Designing a minibinder against a BolA family transcriptional regulator

Our target is a BolA family transcriptional regulator from Pseudomonadota, with this sequence: MQIERIRQLIEQALPESVQDINGDGSHFEAIIVSELFAGKSAVRRHQLVYSALGDSMGKEIHALSMQTLTPGEWERQRELRVLVTKGGSTGG

We start from this 67-residue minibinder: SDEIRRLFASLPDEVKEHFRRNGIFEIIERSNIDEENLEHFLSLAIEADNPEDIEAVVELIREFASR

Predicted starting complex, target first:
Amino acid sequence: MQIERIRQLIEQALPESVQDINGDGSHFEAIIVSELFAGKSAVRRHQLVYSALGDSMGKEIHALSMQTLTPGEWERQRELRVLVTKGGSTGG
Amino acid sequence: SDEIRRLFASLPDEVKEHFRRNGIFEIIERSNIDEENLEHFLSLAIEADNPEDIEAVVELIREFASR
């Protein structure tokens, strides 16, 4: 419902980019992966996503925390995540 | 609560100076900016390694504080 709308808004600007999205109805967390992030800093990538969400930020979405990754960055993070899950948590 | 204070303490000195010059600390204090959004913006500022990105974080804070 709200998560599907957020996905649709983001994917209109960044096709097939939402890898994961969770939330409690007002505060949301997302992993967004797109080749369009290549060459952009984290701040610039966040600006793209906030722009795609438009007025929904501040109405339906009170807070959105996100990782904005290229496909290569996502692959590397997934490999590290596999190593961490056998131990439970990252040491820091 | 204390997470925001820890994030402020973690800001590089250059970012703190930039925030001070732009009145960001006062803007945050006067605003109803959501703490989770603010934590996220501060994390971006900690990772910023150039003046343009620091300026972009300042713009985000101003925009969300004005809502």

Every structure and binding outcome here is a computed prediction, and none has been measured.

Let's begin with Asn37→Leu. Asn37, on the binder's fourth helix, hydrogen-bonds to the backbone of target His62 and Leu64 and rests against Ala63 between them. The mutation is predicted to compromise affinity, so the starting design remains our parent, the one we build on. The mutant has no reliable placement on the target. Leucine's side chain cannot form hydrogen bonds, and in this parent, apparently, nothing repays their loss.

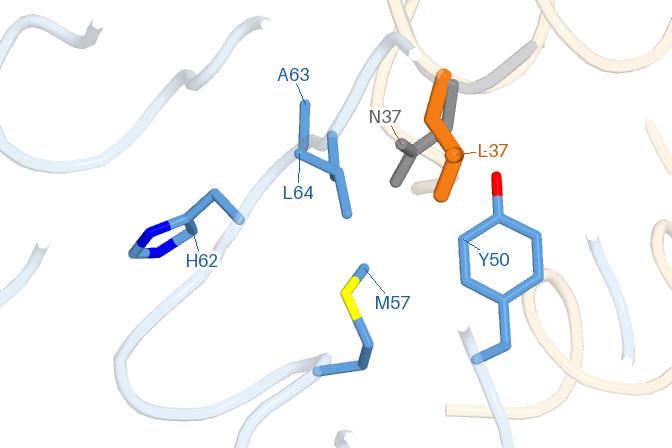
Asn37→Leu laid onto the parent's pose, with the old side chain gray, the new one orange, and target Tyr50, Met57, His62, Ala63 and Leu64 blue. Dashes in these pictures mark polar contacts in a single prediction; the text follows the consensus of the predictions, so the two can differ.

Now take Asn37→Phe + Arg67→Phe. Asn37 holds that same stretch of backbone, while the binder's terminal Arg67 grazes target Met57 and Gly58. This mutant is expected to bind far less avidly than the parent. Again we have no trustworthy pose. A rigid ring at position 37 may be too bulky, though either mutation could be responsible.

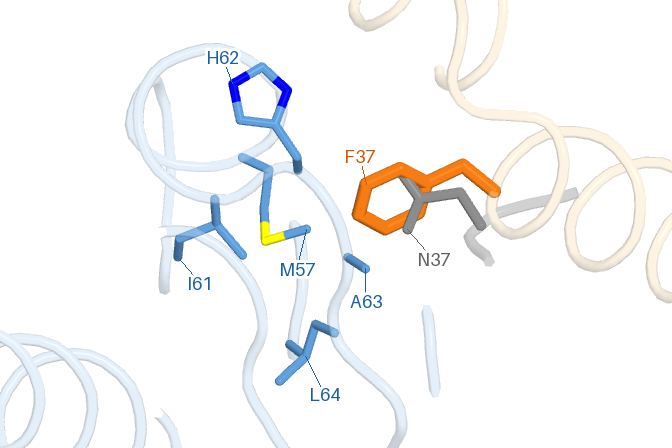
Asn37→Phe beside target Met57, Ile61, His62, Ala63 and Leu64.

Next comes Glu36→Asp + Leu44→Tyr + Asp53→His + Ala56→Ile. Glu36 lies near the like-charged target Glu29, and Leu44 nestles against target Ala42, Val43 and His46. On the binder's fifth helix, Asp53 hydrogen-bonds to target Ser41 and touches Val43, and Ala56 meets target Gln47. The predicted outcome is a greatly destabilized complex, with no dependable pose. Three side chains grow around the same target helix, so crowding is a reasonable guess.

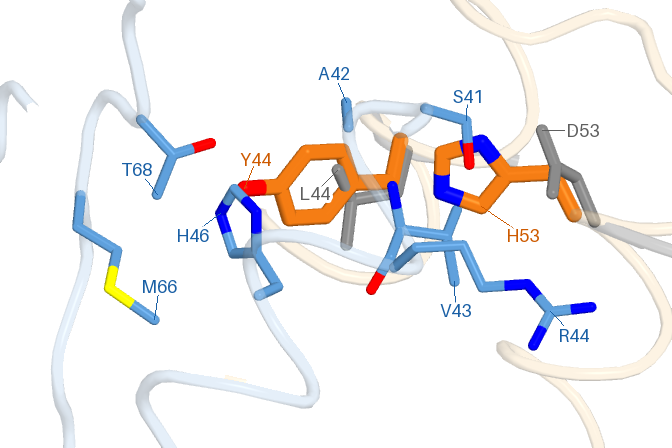
Leu44→Tyr and Asp53→His laid onto the parent's pose, near target Ser41, Ala42, Val43 and His46.

Consider His40→Asn + Ala56→Gly. His40, on the binder's fourth helix, hydrogen-bonds to target His46 and the Met66 backbone, and lies against both residues and Ser65. Ala56 touches target Gln47. The pair boosts predicted affinity and gives us a new parent. Asn40 bonds to the backbone of target Leu64 and still touches Ser65, while Gly56 only brushes the target. Binder Arg67 also gains a bond to the target's Gly54 backbone and contact with its Met57. A compact amide may suit this strand's backbone, but the glycine could contribute too.

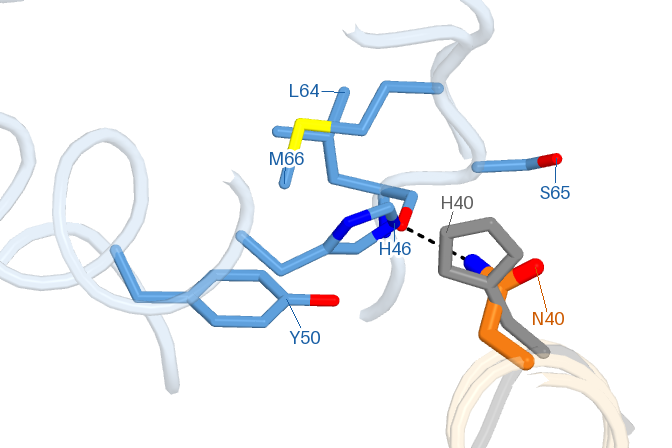
His40→Asn among target His46, Tyr50, Leu64, Ser65 and Met66.

From there we have Asn40→Val + Leu60→Gly. Asn40 makes the backbone bond just described, and Leu60, on the fifth helix, leans on target Gln47 and Tyr50. The mutant is expected to bind much less avidly than the parent. Val40 touches target Ser65 but makes no hydrogen bond, and Gly60 has no lasting contact. Binder Glu59 also lets go of target Gln47, and Arg67 loses its recent gains. Removing a polar anchor and a hydrophobic contact together probably accounts for this, and glycine may loosen the helix.

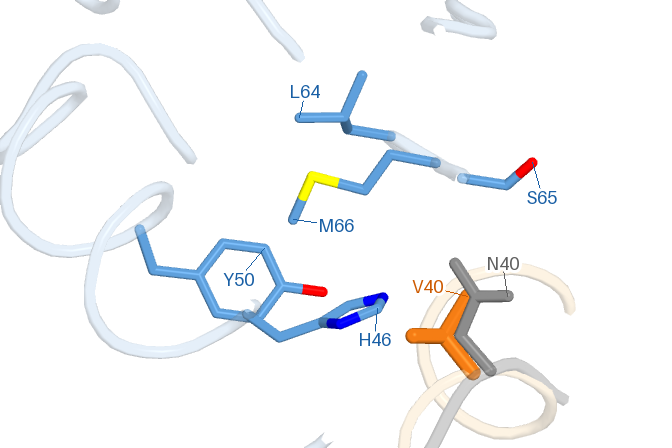
Asn40→Val with target His46, Leu64, Ser65 and Met66.

Now try Asn37→Met + Gly56→Pro + Glu59→Lys + Arg67→Glu. In the parent, Asn37 bonds to the target backbone at His62 and Leu64, and Arg67 does so at Gly54 and Met57. Gly56 skims target Val43 and Gln47, and Glu59 bonds to that glutamine. The computed result is a less stable complex. Met37 settles against target Tyr50, Ala63 and Leu64, and Pro56 against target Val43 and Arg44, but the replaced residues' hydrogen bonds vanish. New bonds from binder Glu36 and Asn40 to target Ser65 seem not to compensate, and proline may strain its helix.

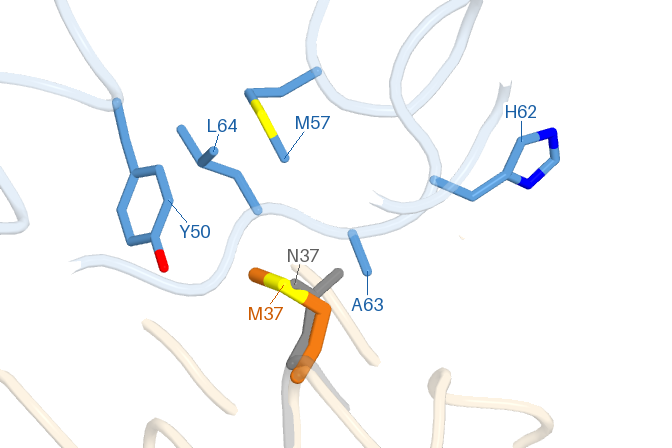
Asn37→Met near target Tyr50, Met57, His62, Ala63 and Leu64.

With Ser43→Glu + Glu55→Gln, we change residues on the binder's fourth and fifth helices that have no regular contact with the target. The mutations raise predicted affinity, and both are carried forward. Neither new residue engages the target, although binder Glu36 and Asn40 gain hydrogen bonds to target Ser65. Any benefit is presumably indirect.

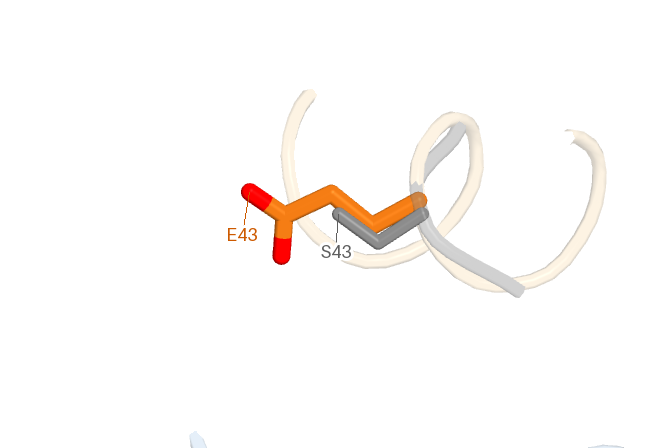
Ser43→Glu, with no target residue close enough to be drawn.

On to Asp53→Gln + Val57→Arg. Both old residues touch target Val43, and Asp53 also bonds to target Ser41. This mutant is predicted to bind far less avidly than the parent, and it cannot be placed with confidence. A long, charged arginine is plausibly a poor neighbor for the target's valine, and glutamine may not reproduce the bond to serine.

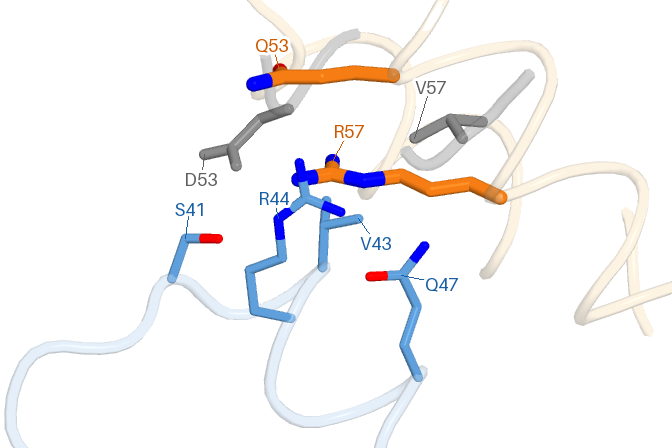
Asp53→Gln and Val57→Arg laid onto the parent's pose, beside target Ser41, Val43, Arg44 and Gln47.

Then comes Pro12→Ser + Asn37→Asp + Asn40→Asp + Glu59→Asp. Pro12 sits in a loop outside the interface, and Glu59 grazes target Gln47. Both asparagines bond to the backbone of target Leu64, with Asn37 also reaching target His62 and Asn40 target Ser65. The modelled outcome is a strongly destabilized complex. Asp37 keeps the Leu64 bond but loses His62, and Asp40 trades its bonds for one to the target's Met66 backbone. Ser12 and Asp59 make no lasting contact, and binder Glu36 releases target Ala63 and Ser65. Aspartate's side chain accepts hydrogen bonds but cannot donate them, which may matter here, as may the clustering of negative charge.

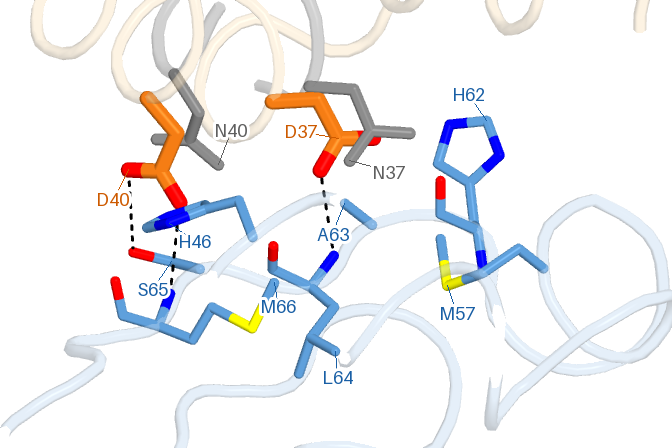
Asn37→Asp and Asn40→Asp along target His62, Ala63, Leu64, Ser65 and Met66.

Take His18→Met + Asn37→Leu. His18, on the binder's second helix, has no stable target contact, and Asn37 still holds the backbone of target His62 and Leu64. The pair boosts predicted affinity and enters the parent. Leu37 fits against target Met57 and Ala63, while Met18 stays out of the interface. Remember that this same leucine lost ground in the starting design. Hydrophobic contact can apparently replace the hydrogen bonds in some settings, but we cannot tell whether Met18 or the earlier mutations make the difference.

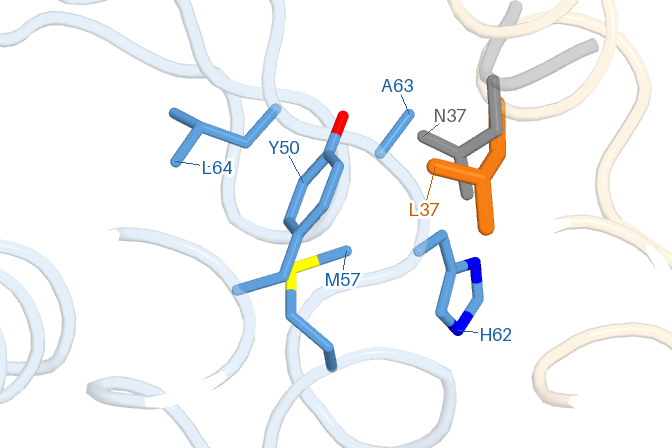
Asn37→Leu with target Tyr50, Met57, His62, Ala63 and Leu64.

Next is Glu36→Asp + Leu37→Arg. Glu36 now rests on target His27 and Ala63, and Leu37 on target Met57 and Ala63. The mutant is expected to bind much less avidly than the parent, and no convincing pose emerges. Arginine would bring a charge into a nonpolar spot, and the shorter aspartate may reach its neighbors less well.

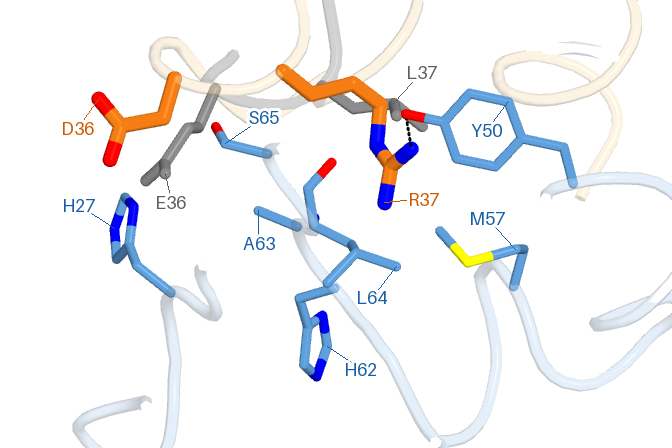
Glu36→Asp and Leu37→Arg near target His27, Met57, Ala63 and Ser65.

Here is Glu36→Gln alone, changing that same residue beside target His27 and Ala63. The predicted outcome is a more stable complex, and we keep the mutation. Gln36 retains both contacts and adds a hydrogen bond to target Ser65. It probably helps by preserving glutamate's length while shedding a charge that, in the starting design, lay near target Glu29.

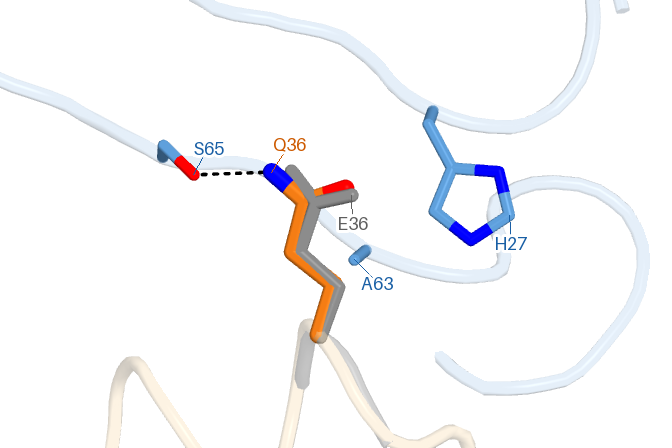
Glu36→Gln beside target His27, Ala63 and Ser65.

Now look at Gln36→Ser + Asn40→Leu. Both amides bond to target Ser65, and Asn40 also holds the target's Leu64 backbone. The mutations severely compromise predicted affinity. Ser36 bonds to target His27 instead, and Leu40 merely touches Ser65. The binder's Gly56 backbone gains a bond to target Gln47, but its Leu60 leaves target Tyr50. Losing the amides' hold on the strand is the likely cost.

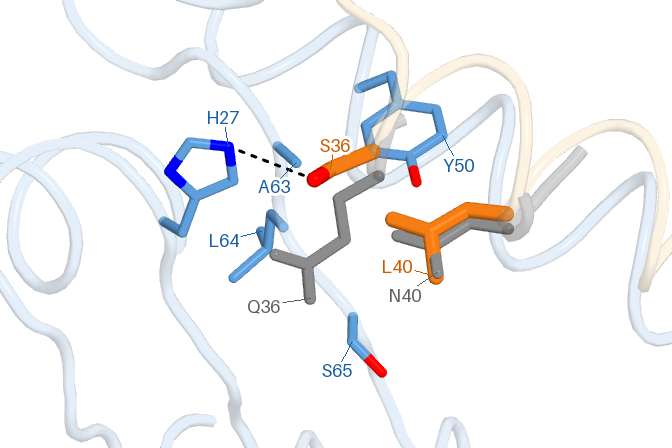
Gln36→Ser and Asn40→Leu with target His27, Tyr50, Ala63, Leu64 and Ser65.

In Val15→Thr + Arg21→Glu + Phe25→Tyr + Phe41→Leu, the first three positions lie on the binder's second and third helices, outside the interface, while Phe41 presses on target Tyr50. This mutant is predicted to bind more avidly than the parent, and replaces it. The first three still make no regular contact, and Leu41 only skims Tyr50. The contacts do not explain this gain.

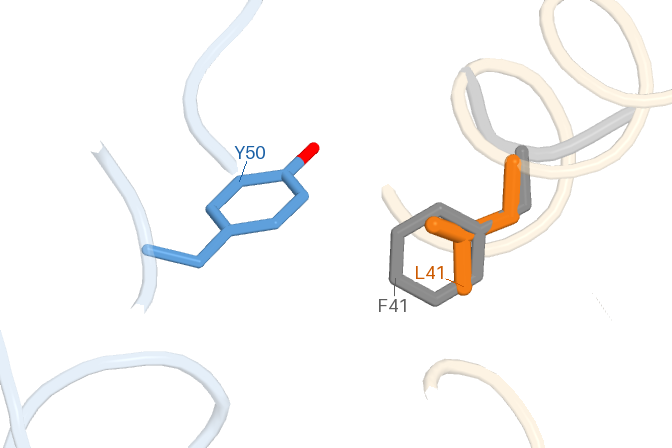
Phe41→Leu next to target Tyr50.

We turn to Asn40→His + Glu52→Tyr. Asn40 bonds to target Leu64 and Ser65, and Glu52, on the fifth helix, brushes target Arg44. The computed outcome is a destabilized complex. His40 recovers its original bonds to target His46 and the Met66 backbone, Tyr52 hardly meets Arg44, and binder Gln36 slips off target Ala63. This again suggests that asparagine suits the strand better than histidine, although neither comparison isolates it.

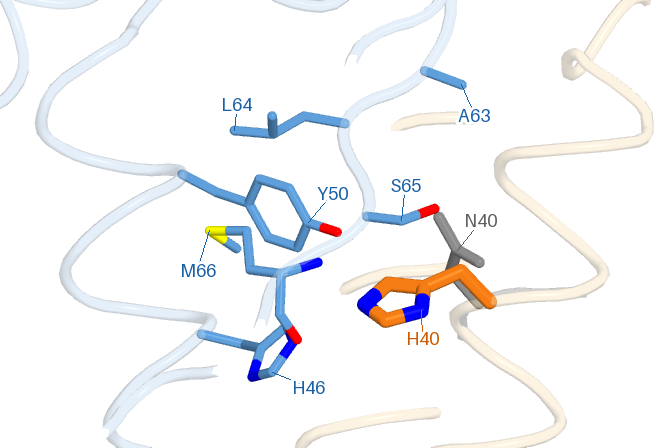
Asn40→His among target His46, Ala63, Leu64, Ser65 and Met66.

Consider Asp34→Pro + Asn40→Gln + Leu44→Tyr + Glu52→Asp. Asp34, in a binder loop, bonds to target His27 and touches His62. Asn40 holds target Leu64 and Ser65, Leu44 sits against target Ala42, Val43 and His46, and Glu52 grazes target Arg44. These mutations sharply reduce predicted affinity. Pro34 touches target Gly58 and His62 but loses the His27 bond, Gln40 keeps Leu64 but loses Ser65, and binder Leu37 leaves target Ala63. Tyr44 lies against target His46 and Tyr50, bonding to the latter. Binder Asp52 and Glu59 even gain salt bridges to target Arg44, but these apparently cannot offset the disturbed fit elsewhere.

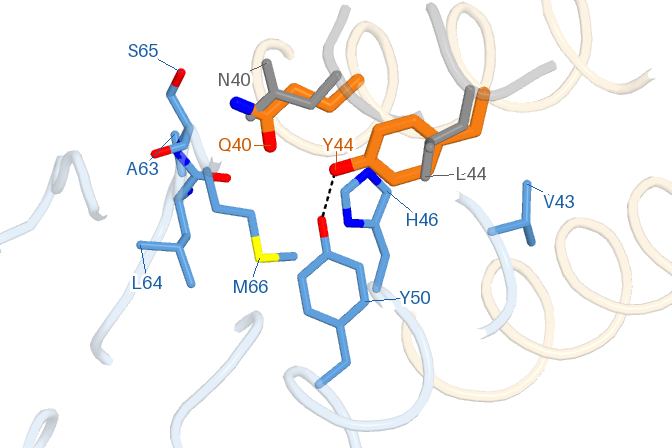
Asn40→Gln and Leu44→Tyr near target Val43, His46, Tyr50, Leu64 and Ser65.

Our best design, then, carries Val15→Thr + His18→Met + Arg21→Glu + Phe25→Tyr + Glu36→Gln + Asn37→Leu + His40→Asn + Phe41→Leu + Ser43→Glu + Glu55→Gln + Ala56→Gly. It is predicted to bind far better than the start, and its sequence is: SDEIRRLFASLPDETKEMFRENGIYEIIERSNIDEQLLENLLELAIEADNPEDIQGVVELIREFASR

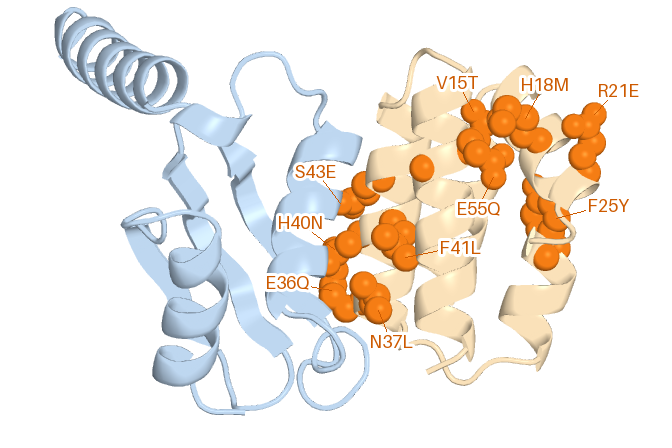
The final complex, with the target pale blue, the binder pale orange, and side chains that differ from the start as orange spheres.

So what does this target want? Along its strands, the predictions favor polar binder residues: Asp34 bonding to target His27, a neutral Gln36 against target His27 and Ala63, and Asn40 bonding to the target's Leu64 backbone and Ser65. Gln36's own bond to Ser65 does not appear in the final model. Position 37 takes either asparagine for backbone bonds or, in the later setting, leucine against target Met57 and Ala63.

Around the target's helix, the favored design keeps hydrophobic side chains, with Leu44 and Val57 on target Val43, and Leu60 and Phe64 on target Tyr50. At one end, binder Asp53 bonds to target Ser41 and forms a salt bridge with target Arg44. At the other, binder Arg67 holds the backbone of target Gly54 and Met57.

The predictions disfavor charge or an aromatic ring at binder position 37, shorter side chains at 36, replacing Asn40 or Asp53, tyrosine at 44, arginine at 57 and glycine at 60. Those warnings come from combined mutations, so treat them as leads, and remember that a mutation's predicted effect can depend on the rest of the binder.